Substitutions in a minibinder directed at FlgN

A valine on a helix of the target protein FlgN lay at the centre of the binding site, with a leucine one turn away on either side and a proline-containing loop nearby. The binder was a 78-residue minibinder. All structures and binding effects were evaluated by computer modelling, and none was measured.

Target sequence: METELETTIEEEAELSETETAVPESAAELTARLISREAELARLSRELADKDDLIKRLNKNLNAAVGAYRGSTAALHRDLPEELIEGDSVSAVDESLRKAMDLVARVKSALAQAAPPLVAASRSRPAAGGLSSEDKIRRGLAQ

Starting binder sequence: MRRRRLSRRELRRELRAFARVARFLHRRYGPSPEEVLAAMEEELPELIRDMPPAPPGDPDDPREMVRRAIEEARRELQ

The predicted pose of the binder on its target:
């Protein structure tokens, strides 16, 4: 009876020791703390290194995009420079497409607003539908 | 394109962009201020054709925004 009870207790104590139910010694806790602190230091350095790399890559990317934006504006001097914008290559390309489309629309509006032949149709009756030179000649003969 | 109705913020951006291009073309290619203004008066109302009128007294009424953009362009092209 006592032997079986002690065996049972031993098994439970062994399982408890395996599950760390018994508090660790101060030396064991200190060793674990040092190990965790070393791992934190390693991870912190790795994080800082990756953060520095991200900053360098972003700086280089921003410089490259700025150069692309400037070159794009220089190649398209028929567009207002301030319309070529964006913080990425794709954003700059989209701004270029939009600027080209807008310039085309404004040019079309200017062509429609200018009455190229209205003055010609206002020539003297005999010159109706004639060129602008004929209109001017008729007007001066009056 | 006019497949979707413009928000007030988008309309403001479009009016500014149009005026900027019109002034650019005037300085470089020589359309007269009158030709530029005529083009704006013809094209800018089309941006708001599908927009409902704002309540009376609303400073962001689309028709009033277009009118102010043209008036500002008139002052700048003098």
């Amino acid at each position: 009876m006592e032997t079986e009870l002690e065996t049972t207790i031993e098994e439970e104590a062994e399982l408890s020791e395996t599950e760390t139910a018994v508090p660790e010694s101060a030396a064991e806790l200190t060793a674990r703390l040092i190990s965790r602190e070393a791992e934190l230091a390693r991870l912190s350095r790795e994080l800082a290194d990756k953060d520095d790399l991200i900053k360098r890559l972003n700086k280089n990317l921003n410089a490259a995009v700025g150069a692309y934006r400037g070159s794009t504006a220089a190649l398209h001097r028929d567009l207002p420079e301030e319309l070529i914008e964006g913080d990425s290559v794709s954003a700059v390309d989209e701004s270029l497409r939009k600027a080209m489309d807008l310039v085309a629309r404004v040019k079309s509006a200017l062509a429609q607003a200018a009455p190229p032949l209205v003055a010609a149709s206002r020539s003297r009756p005999a010159a109706g539908g004639l060129s602008s030179e004929d209109k001017i000649r008729r007007g001066l003969a009056q | 394109m006019r497949r979707r109705r413009l928000s007030r913020r988008e309309l403001r951006r479009e009016l500014r962009a149009f005026a900027r291009v019109a002034r650019f073309l005037h300085r470089r290619y020589g359309p007269s201020p009158e030709e530029v203004l005529a083009a704006m008066e013809e094209e800018l109302p089309e941006l708001i054709r599908d927009m409902p009128p704002a309540p009376p007294g609303d400073p962001d009424d689309p028709r009033e925004m277009v009118r102010r953009a043209i008036e500002e362009a008139r002052r700048e092209l003098q």

That valine, target Val106, was contacted by Phe18, Val21 and Leu25 of the binder's first helix. From the same helix, Arg20 and Phe24 rested against the target loop around Pro80, and Glu14 formed a salt bridge with target Arg105. Binder Pro31, in a loop, and Ala39 and Glu43, in the second helix, covered the patch formed by target Ala109 and Leu110. Each variant was made from, and compared with, the best design at that point, termed the parent.

1. The Y29E substitution tightened the binder's predicted hold on the target. Neither the tyrosine nor the glutamate at this first-helix position made a stable target contact, so direct contacts did not explain the gain. A negative charge may have suited the arginine-rich binder helix or the basic target residues nearby. Y29E was carried forward.

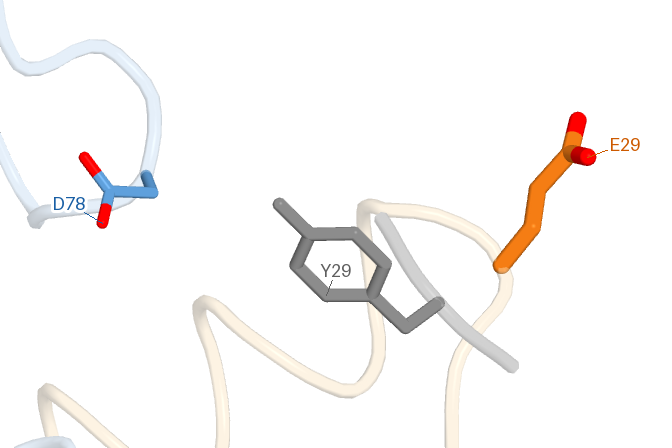
Binder Y29E is shown with target Asp78, with the old side chain in gray, the new one in orange and the target in blue. Only one of the repeated predictions is pictured each time, with dashes for its possible hydrogen bonds; the discussion ignores those that don't recur across predictions.

2. On this prediction, A17I+F24V+E43F made binding much weaker, and no reliable bound arrangement emerged. In the parent, binder Ala17 had grazed target Leu102, binder Phe24 had lain across target Asp78, Leu79 and Pro80, and binder Glu43 had met target Ala109. A shorter side chain against the loop or added bulk at the other positions could have been responsible, but the effects could not be separated. The parent was retained.

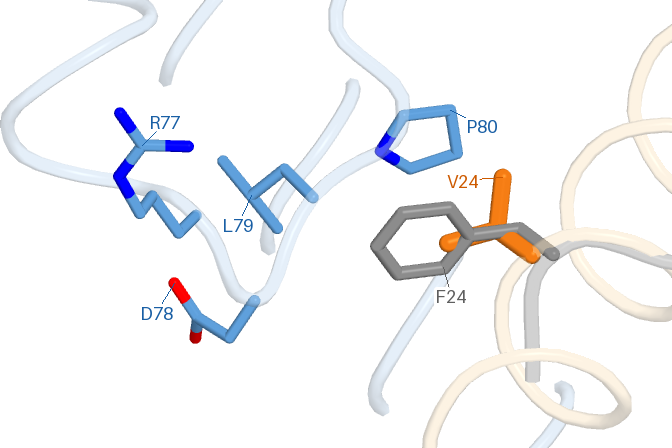
Binder F24V is shown with target Arg77, Asp78, Leu79 and Pro80, with the variant superimposed on the parent's pose.

3. The computed binding verdict for V36L was an improvement. Valine at this second-helix position had only just reached target Leu110, whereas leucine packed against it. The extra carbon probably closed a gap between the nonpolar surfaces. V36L joined Y29E in the parent.

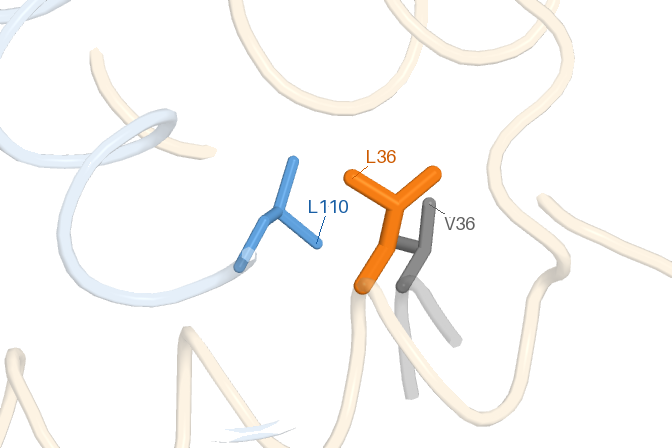
Binder V36L is shown with target Leu110.

4. Against the target, the E29D variant was predicted to perform on par with the parent. Aspartate, like the longer glutamate, formed no persistent target contact. The result was consistent with charge mattering more than reach at binder position 29. Glutamate was kept.

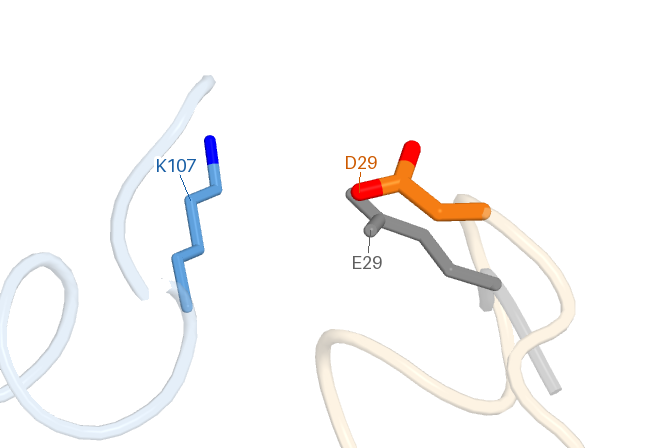
Binder E29D is shown with target Lys107.

5. All told, the A39L variant was expected to bind more strongly. Alanine in the binder's second helix had contacted target Ala109 and Leu110, and leucine extended this patch to the central Val106. The binder also shifted, so that its Val21 lost contact with target Pro80 and its Glu43 no longer packed against target Ala109. Fuller hydrophobic coverage of the target helix apparently outweighed those losses. The parent became Y29E+V36L+A39L.

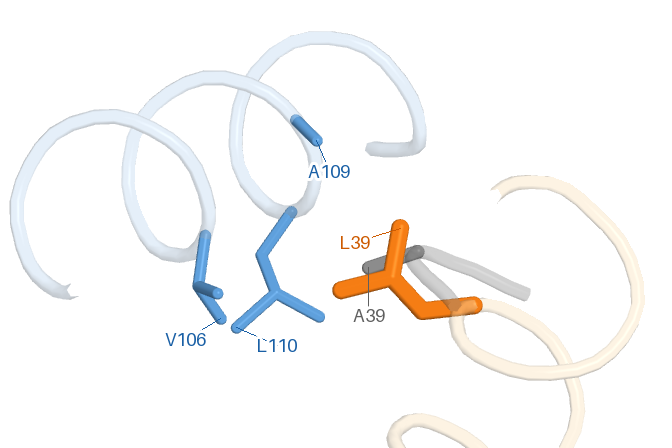
Binder A39L is shown with target Val106, Ala109 and Leu110.

6. The V21W substitution greatly loosened the binder's modelled hold. Binder Val21, in the first helix, had nestled among target Leu102, Val103 and Val106, and with tryptophan there the binder could not be placed with confidence. The indole ring, although hydrophobic, was probably too large for the space between the helices. The substitution was discarded.

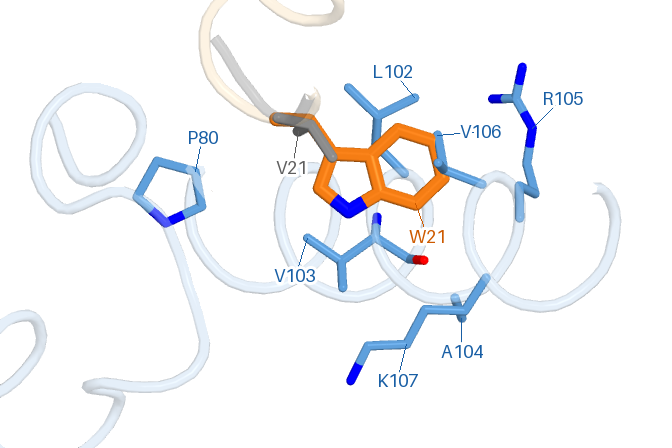
Binder V21W is shown with target Pro80 and Leu102 through Lys107, with the variant overlaid on the parent's pose.

7. V21Q was predicted to make binding much weaker. The packing of binder Val21 against target Leu102, Val103 and Val106 gave way to an uncertain complex. Glutamine is much smaller than tryptophan, but it would have put an amide among side chains unable to hydrogen bond with it. Together, the two variants suggested that this position needed to be both compact and nonpolar. Valine stayed.

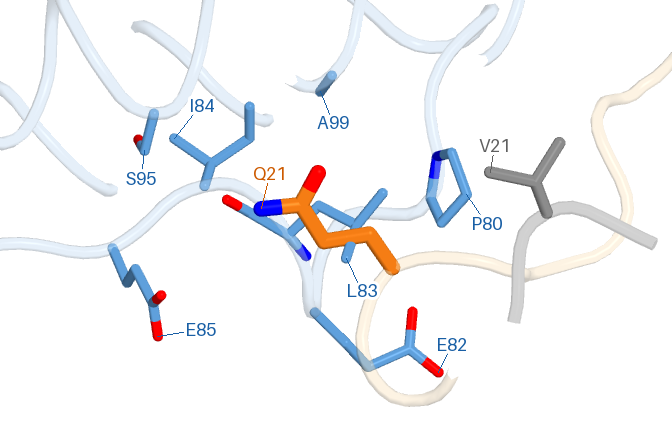
Binder V21Q, overlaid on the parent's pose, is shown with target residues including Pro80, Glu82, Leu83 and Ala99.

8. For R28F, the computed verdict was that binding worsened. Arg28 in the binder's first helix had donated a hydrogen bond to the backbone of target Arg77, whereas phenylalanine found no lasting partner. The binder moved, and its Arg20 gained contact with target Leu83. The lost bond, the movement or a nonpolar ring left without a packing surface could each have contributed. The parent was unchanged.

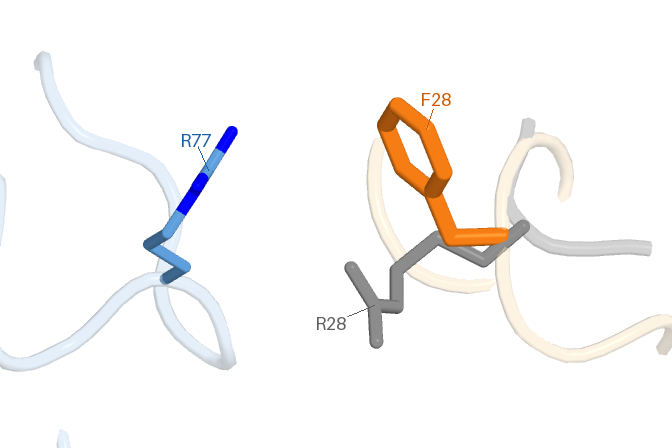
Binder R28F is shown with target Arg77.

9. The A17P variant performed far worse than the parent in the prediction. Binder Ala17 had made only glancing contact with target Leu83 and Leu102, yet the proline variant had no dependable binding mode. Proline lacks the backbone amide hydrogen that a helix uses for hydrogen bonding, so it probably distorted the first helix, which carried much of the interface. Alanine was retained.

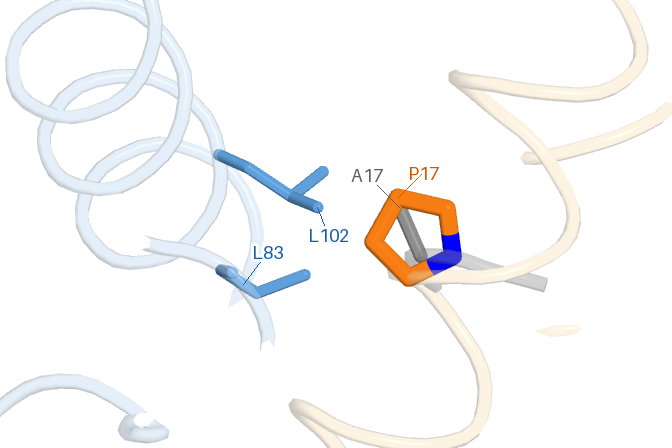
Binder A17P is shown with target Leu83 and Leu102.

10. Overall, the P31G variant was expected to bind about as strongly as the parent. Proline in the binder's loop had leaned on target Leu110, and glycine, which has no side chain, did not maintain that contact. The contact therefore appeared dispensable, perhaps because binder Leu36 and Leu39 also covered target Leu110. P31G was not adopted.

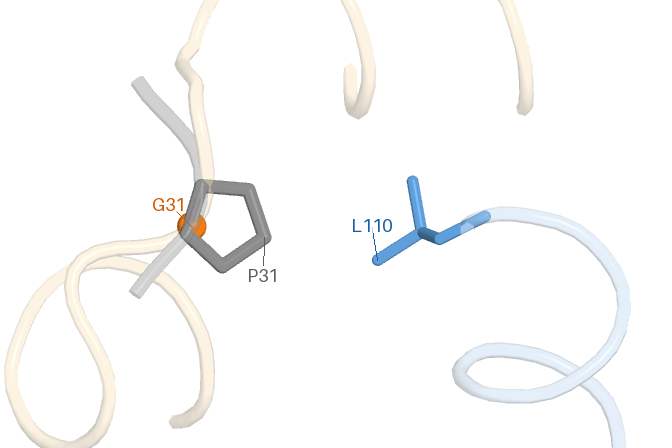
Binder P31G is shown with target Leu110.

11. With L39Q, the binder's predicted hold became far looser. Binder Leu39 had covered target Val106, Ala109 and Leu110, and the glutamine variant yielded no well-defined complex. Because the two side chains are similar in size, and the smaller alanine had supported an interface, the likely cause was a polar amide facing a nonpolar patch. Leucine remained in the parent.

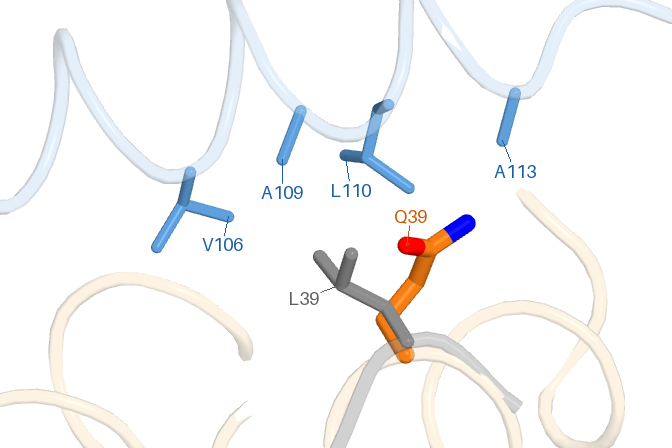
Binder L39Q is shown with target Val106, Ala109, Leu110 and Ala113, with the variant superimposed on the parent's pose.

12. On this prediction, F18I made binding weaker. In the parent, Phe18 of the binder's first helix spanned target Leu102 and Val106, whereas isoleucine reached only Leu102. A salt bridge between binder Glu14 and target Arg105 reappeared but evidently did not compensate. The aromatic ring seemed to supply the reach needed to cover the central valine, and it was kept.

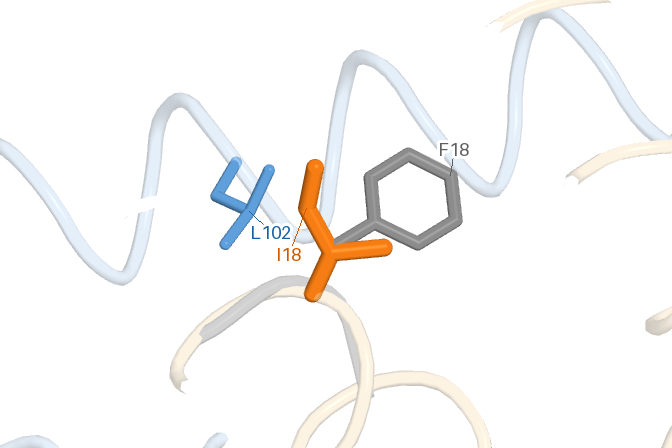
Binder F18I is shown with target Leu102, with the parent binder superimposed on the new pose.

13. Computed binding held steady with R28H. Histidine lost the hydrogen bond from binder Arg28 to the backbone of target Arg77 and made no stable contact in its place. Loss of that bond alone was therefore unlikely to explain the R28F result. The difference may have lain in the greater polarity of histidine, or in the shift that accompanied phenylalanine. Arginine was retained.

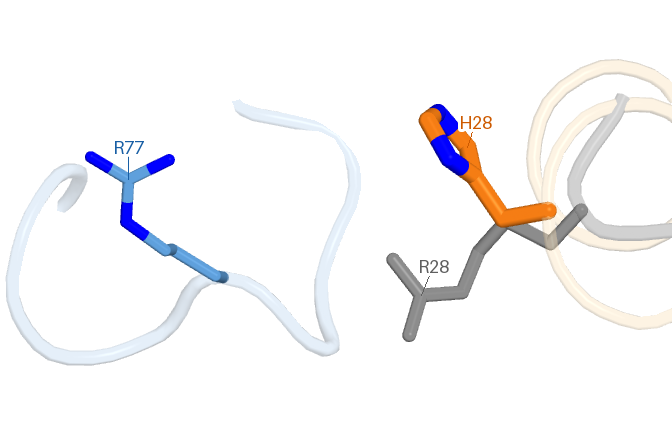
Binder R28H is shown with target Arg77.

14. Against the target, the E43W variant was modelled as roughly equal to the parent. Glu43 in the binder's second helix had only brushed target Ala109, while tryptophan lay against target Arg105, Val106 and Ala109. Binder Arg20 also picked up target Leu83. The contacts did not explain the unchanged outcome, which showed that broader contact need not improve predicted binding. E43W was set aside.

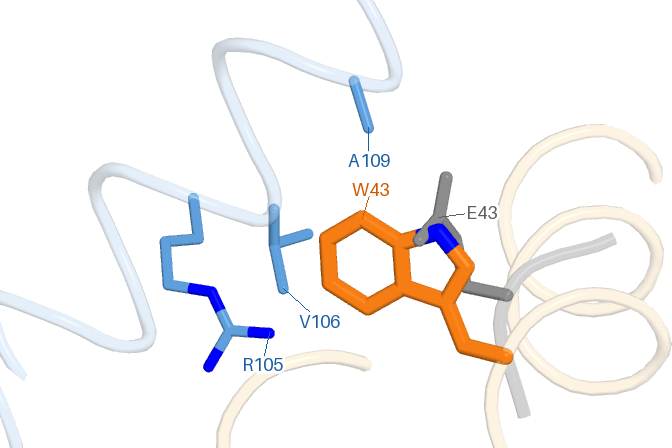
Binder E43W is shown with target Arg105, Val106 and Ala109.

15. All told, the A17F+V21F+R28Y variant was predicted to bind far more weakly, and its position on the target was unresolved. In the parent, binder Ala17 had skimmed target Leu83 and Leu102, binder Val21 had fitted against target Leu102, Val103 and Val106, and binder Arg28 had bonded to the backbone of target Arg77. Crowding at binder position 21 would have agreed with the V21W result, but three aromatic rings entered the first helix together and none could be singled out. The parent was kept.

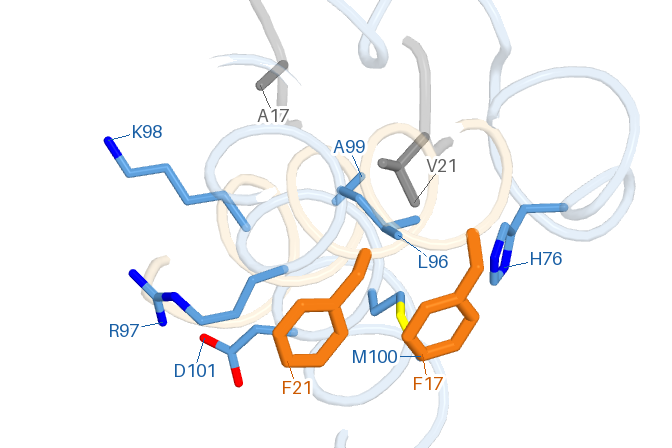
Binder V21F and A17F are shown with target His76 and Leu96 through Asp101, with the variant overlaid on the parent's pose.

16. The R20D+L25T+E35R substitutions left the modelled hold much looser. In the binder's first helix, Arg20 had rested on target Glu82, whereas aspartate only grazed target Pro80, Glu82 and Leu83. Binder Leu25 had packed against target Val106 and Lys107, whereas threonine scarcely reached target Val106 and Leu110. In the second helix, arginine replaced the faint contact of binder Glu35 with target Leu110 by a hydrogen bond to that residue's backbone. The packing lost by the shorter, polar side chains plausibly outweighed the new bond, although no substitution was tested alone. None was carried forward.

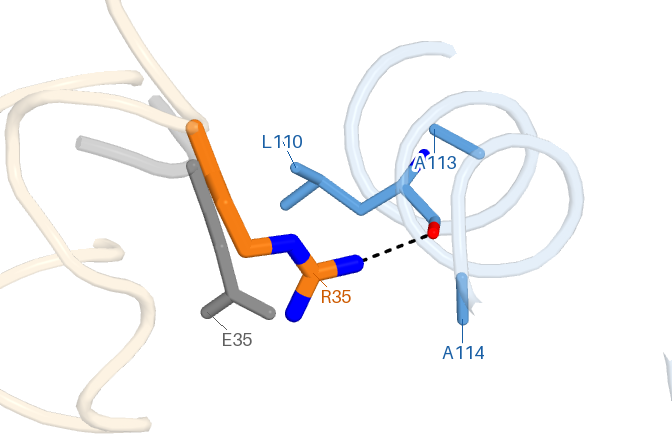
Binder E35R is shown with target Leu110, Ala113 and Ala114.

17. F18Y+L39V+E43Q was predicted to make binding stronger. Binder Tyr18 preserved the contacts of phenylalanine with target Leu102 and Val106, and binder Val39 preserved those of leucine with target Val106, Ala109 and Leu110. Binder Gln43 formed a hydrogen bond to the backbone of target Arg105, where glutamate had merely brushed target Ala109. Unlike a carboxylate, an amide can donate a hydrogen bond to a backbone carbonyl. Adding that bond while conserving the packing may have helped, but the gain could be assigned only to the combination. All three substitutions entered the parent.

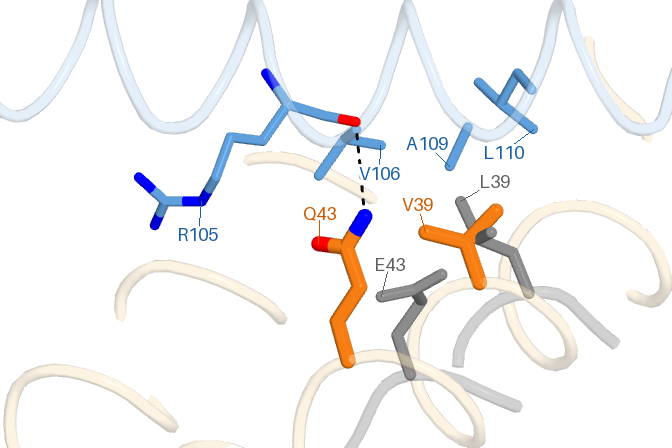
Binder L39V and E43Q are shown with target Arg105, Val106, Ala109 and Leu110.

18. The computed verdict for F24K was essentially unchanged binding. Like phenylalanine at this first-helix position, lysine lay along target Asp78, Leu79 and Pro80, and it added a hydrogen bond to the backbone of target Arg77. Binder Ala17 also settled against target Leu83, and binder Arg20 against target Pro80. The long aliphatic portion of lysine apparently stood in for the ring, suggesting that this loop did not require an aromatic partner. Phenylalanine was retained.

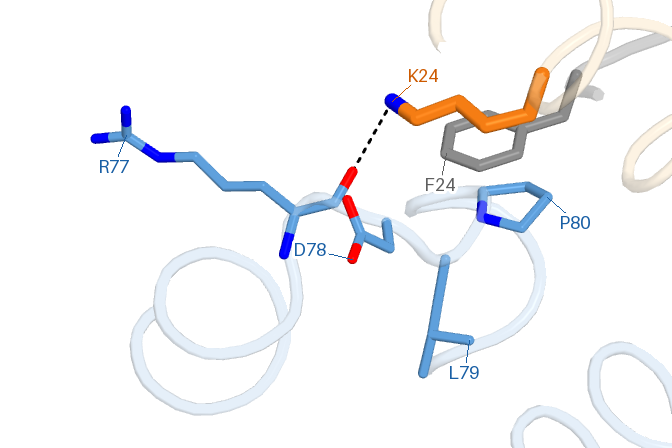
Binder F24K is shown with target Arg77, Asp78, Leu79 and Pro80.

The best design overall was variant 17, which differed from the starting binder by F18Y+Y29E+V36L+A39V+E43Q. It was predicted to bind far better than the starting binder, and its interface was modelled with confidence. In this complex, binder Glu29 formed a salt bridge with target Lys107, an interaction that had not been stable when Y29E was introduced.

Final binder sequence: MRRRRLSRRELRRELRAYARVARFLHRREGPSPEELLAVMEEQLPELIRDMPPAPPGDPDDPREMVRRAIEEARRELQ

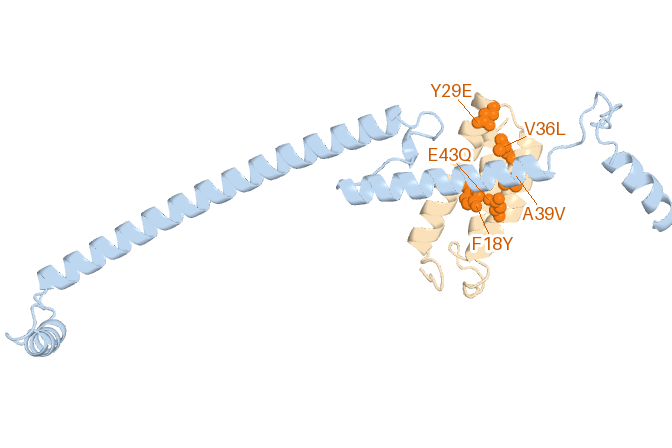
The whole final complex is shown with the target in pale blue, the binder in pale orange and the side chains that differ from the starting design as orange spheres.

The predictions favored a binder that enclosed target Val106 and the neighbouring Leu102, Val103, Ala109 and Leu110 with well-fitted nonpolar side chains. On the binder's first helix, this meant a compact valine at position 21 and an aromatic ring at 18, with leucine at 25 supported by its contacts and by a combined variant only. On the second helix, it meant leucine at 36 to reach target Leu110 and an aliphatic residue larger than alanine at 39, either leucine or, alongside F18Y and E43Q, valine.

Around that core, the predictions favored an acidic residue over tyrosine at binder position 29 and were compatible with a hydrogen-bonding glutamine at 43. They accepted phenylalanine or lysine at binder position 24, arginine or histidine at 28, and proline or glycine at 31. The binder features they argued against were bulk at 21, a polar amide at 21 or 39, proline within the first helix at 17, replacement of the ring at 18 by isoleucine, phenylalanine at 28, and combinations that shortened the packing side chains at 20, 24 or 25.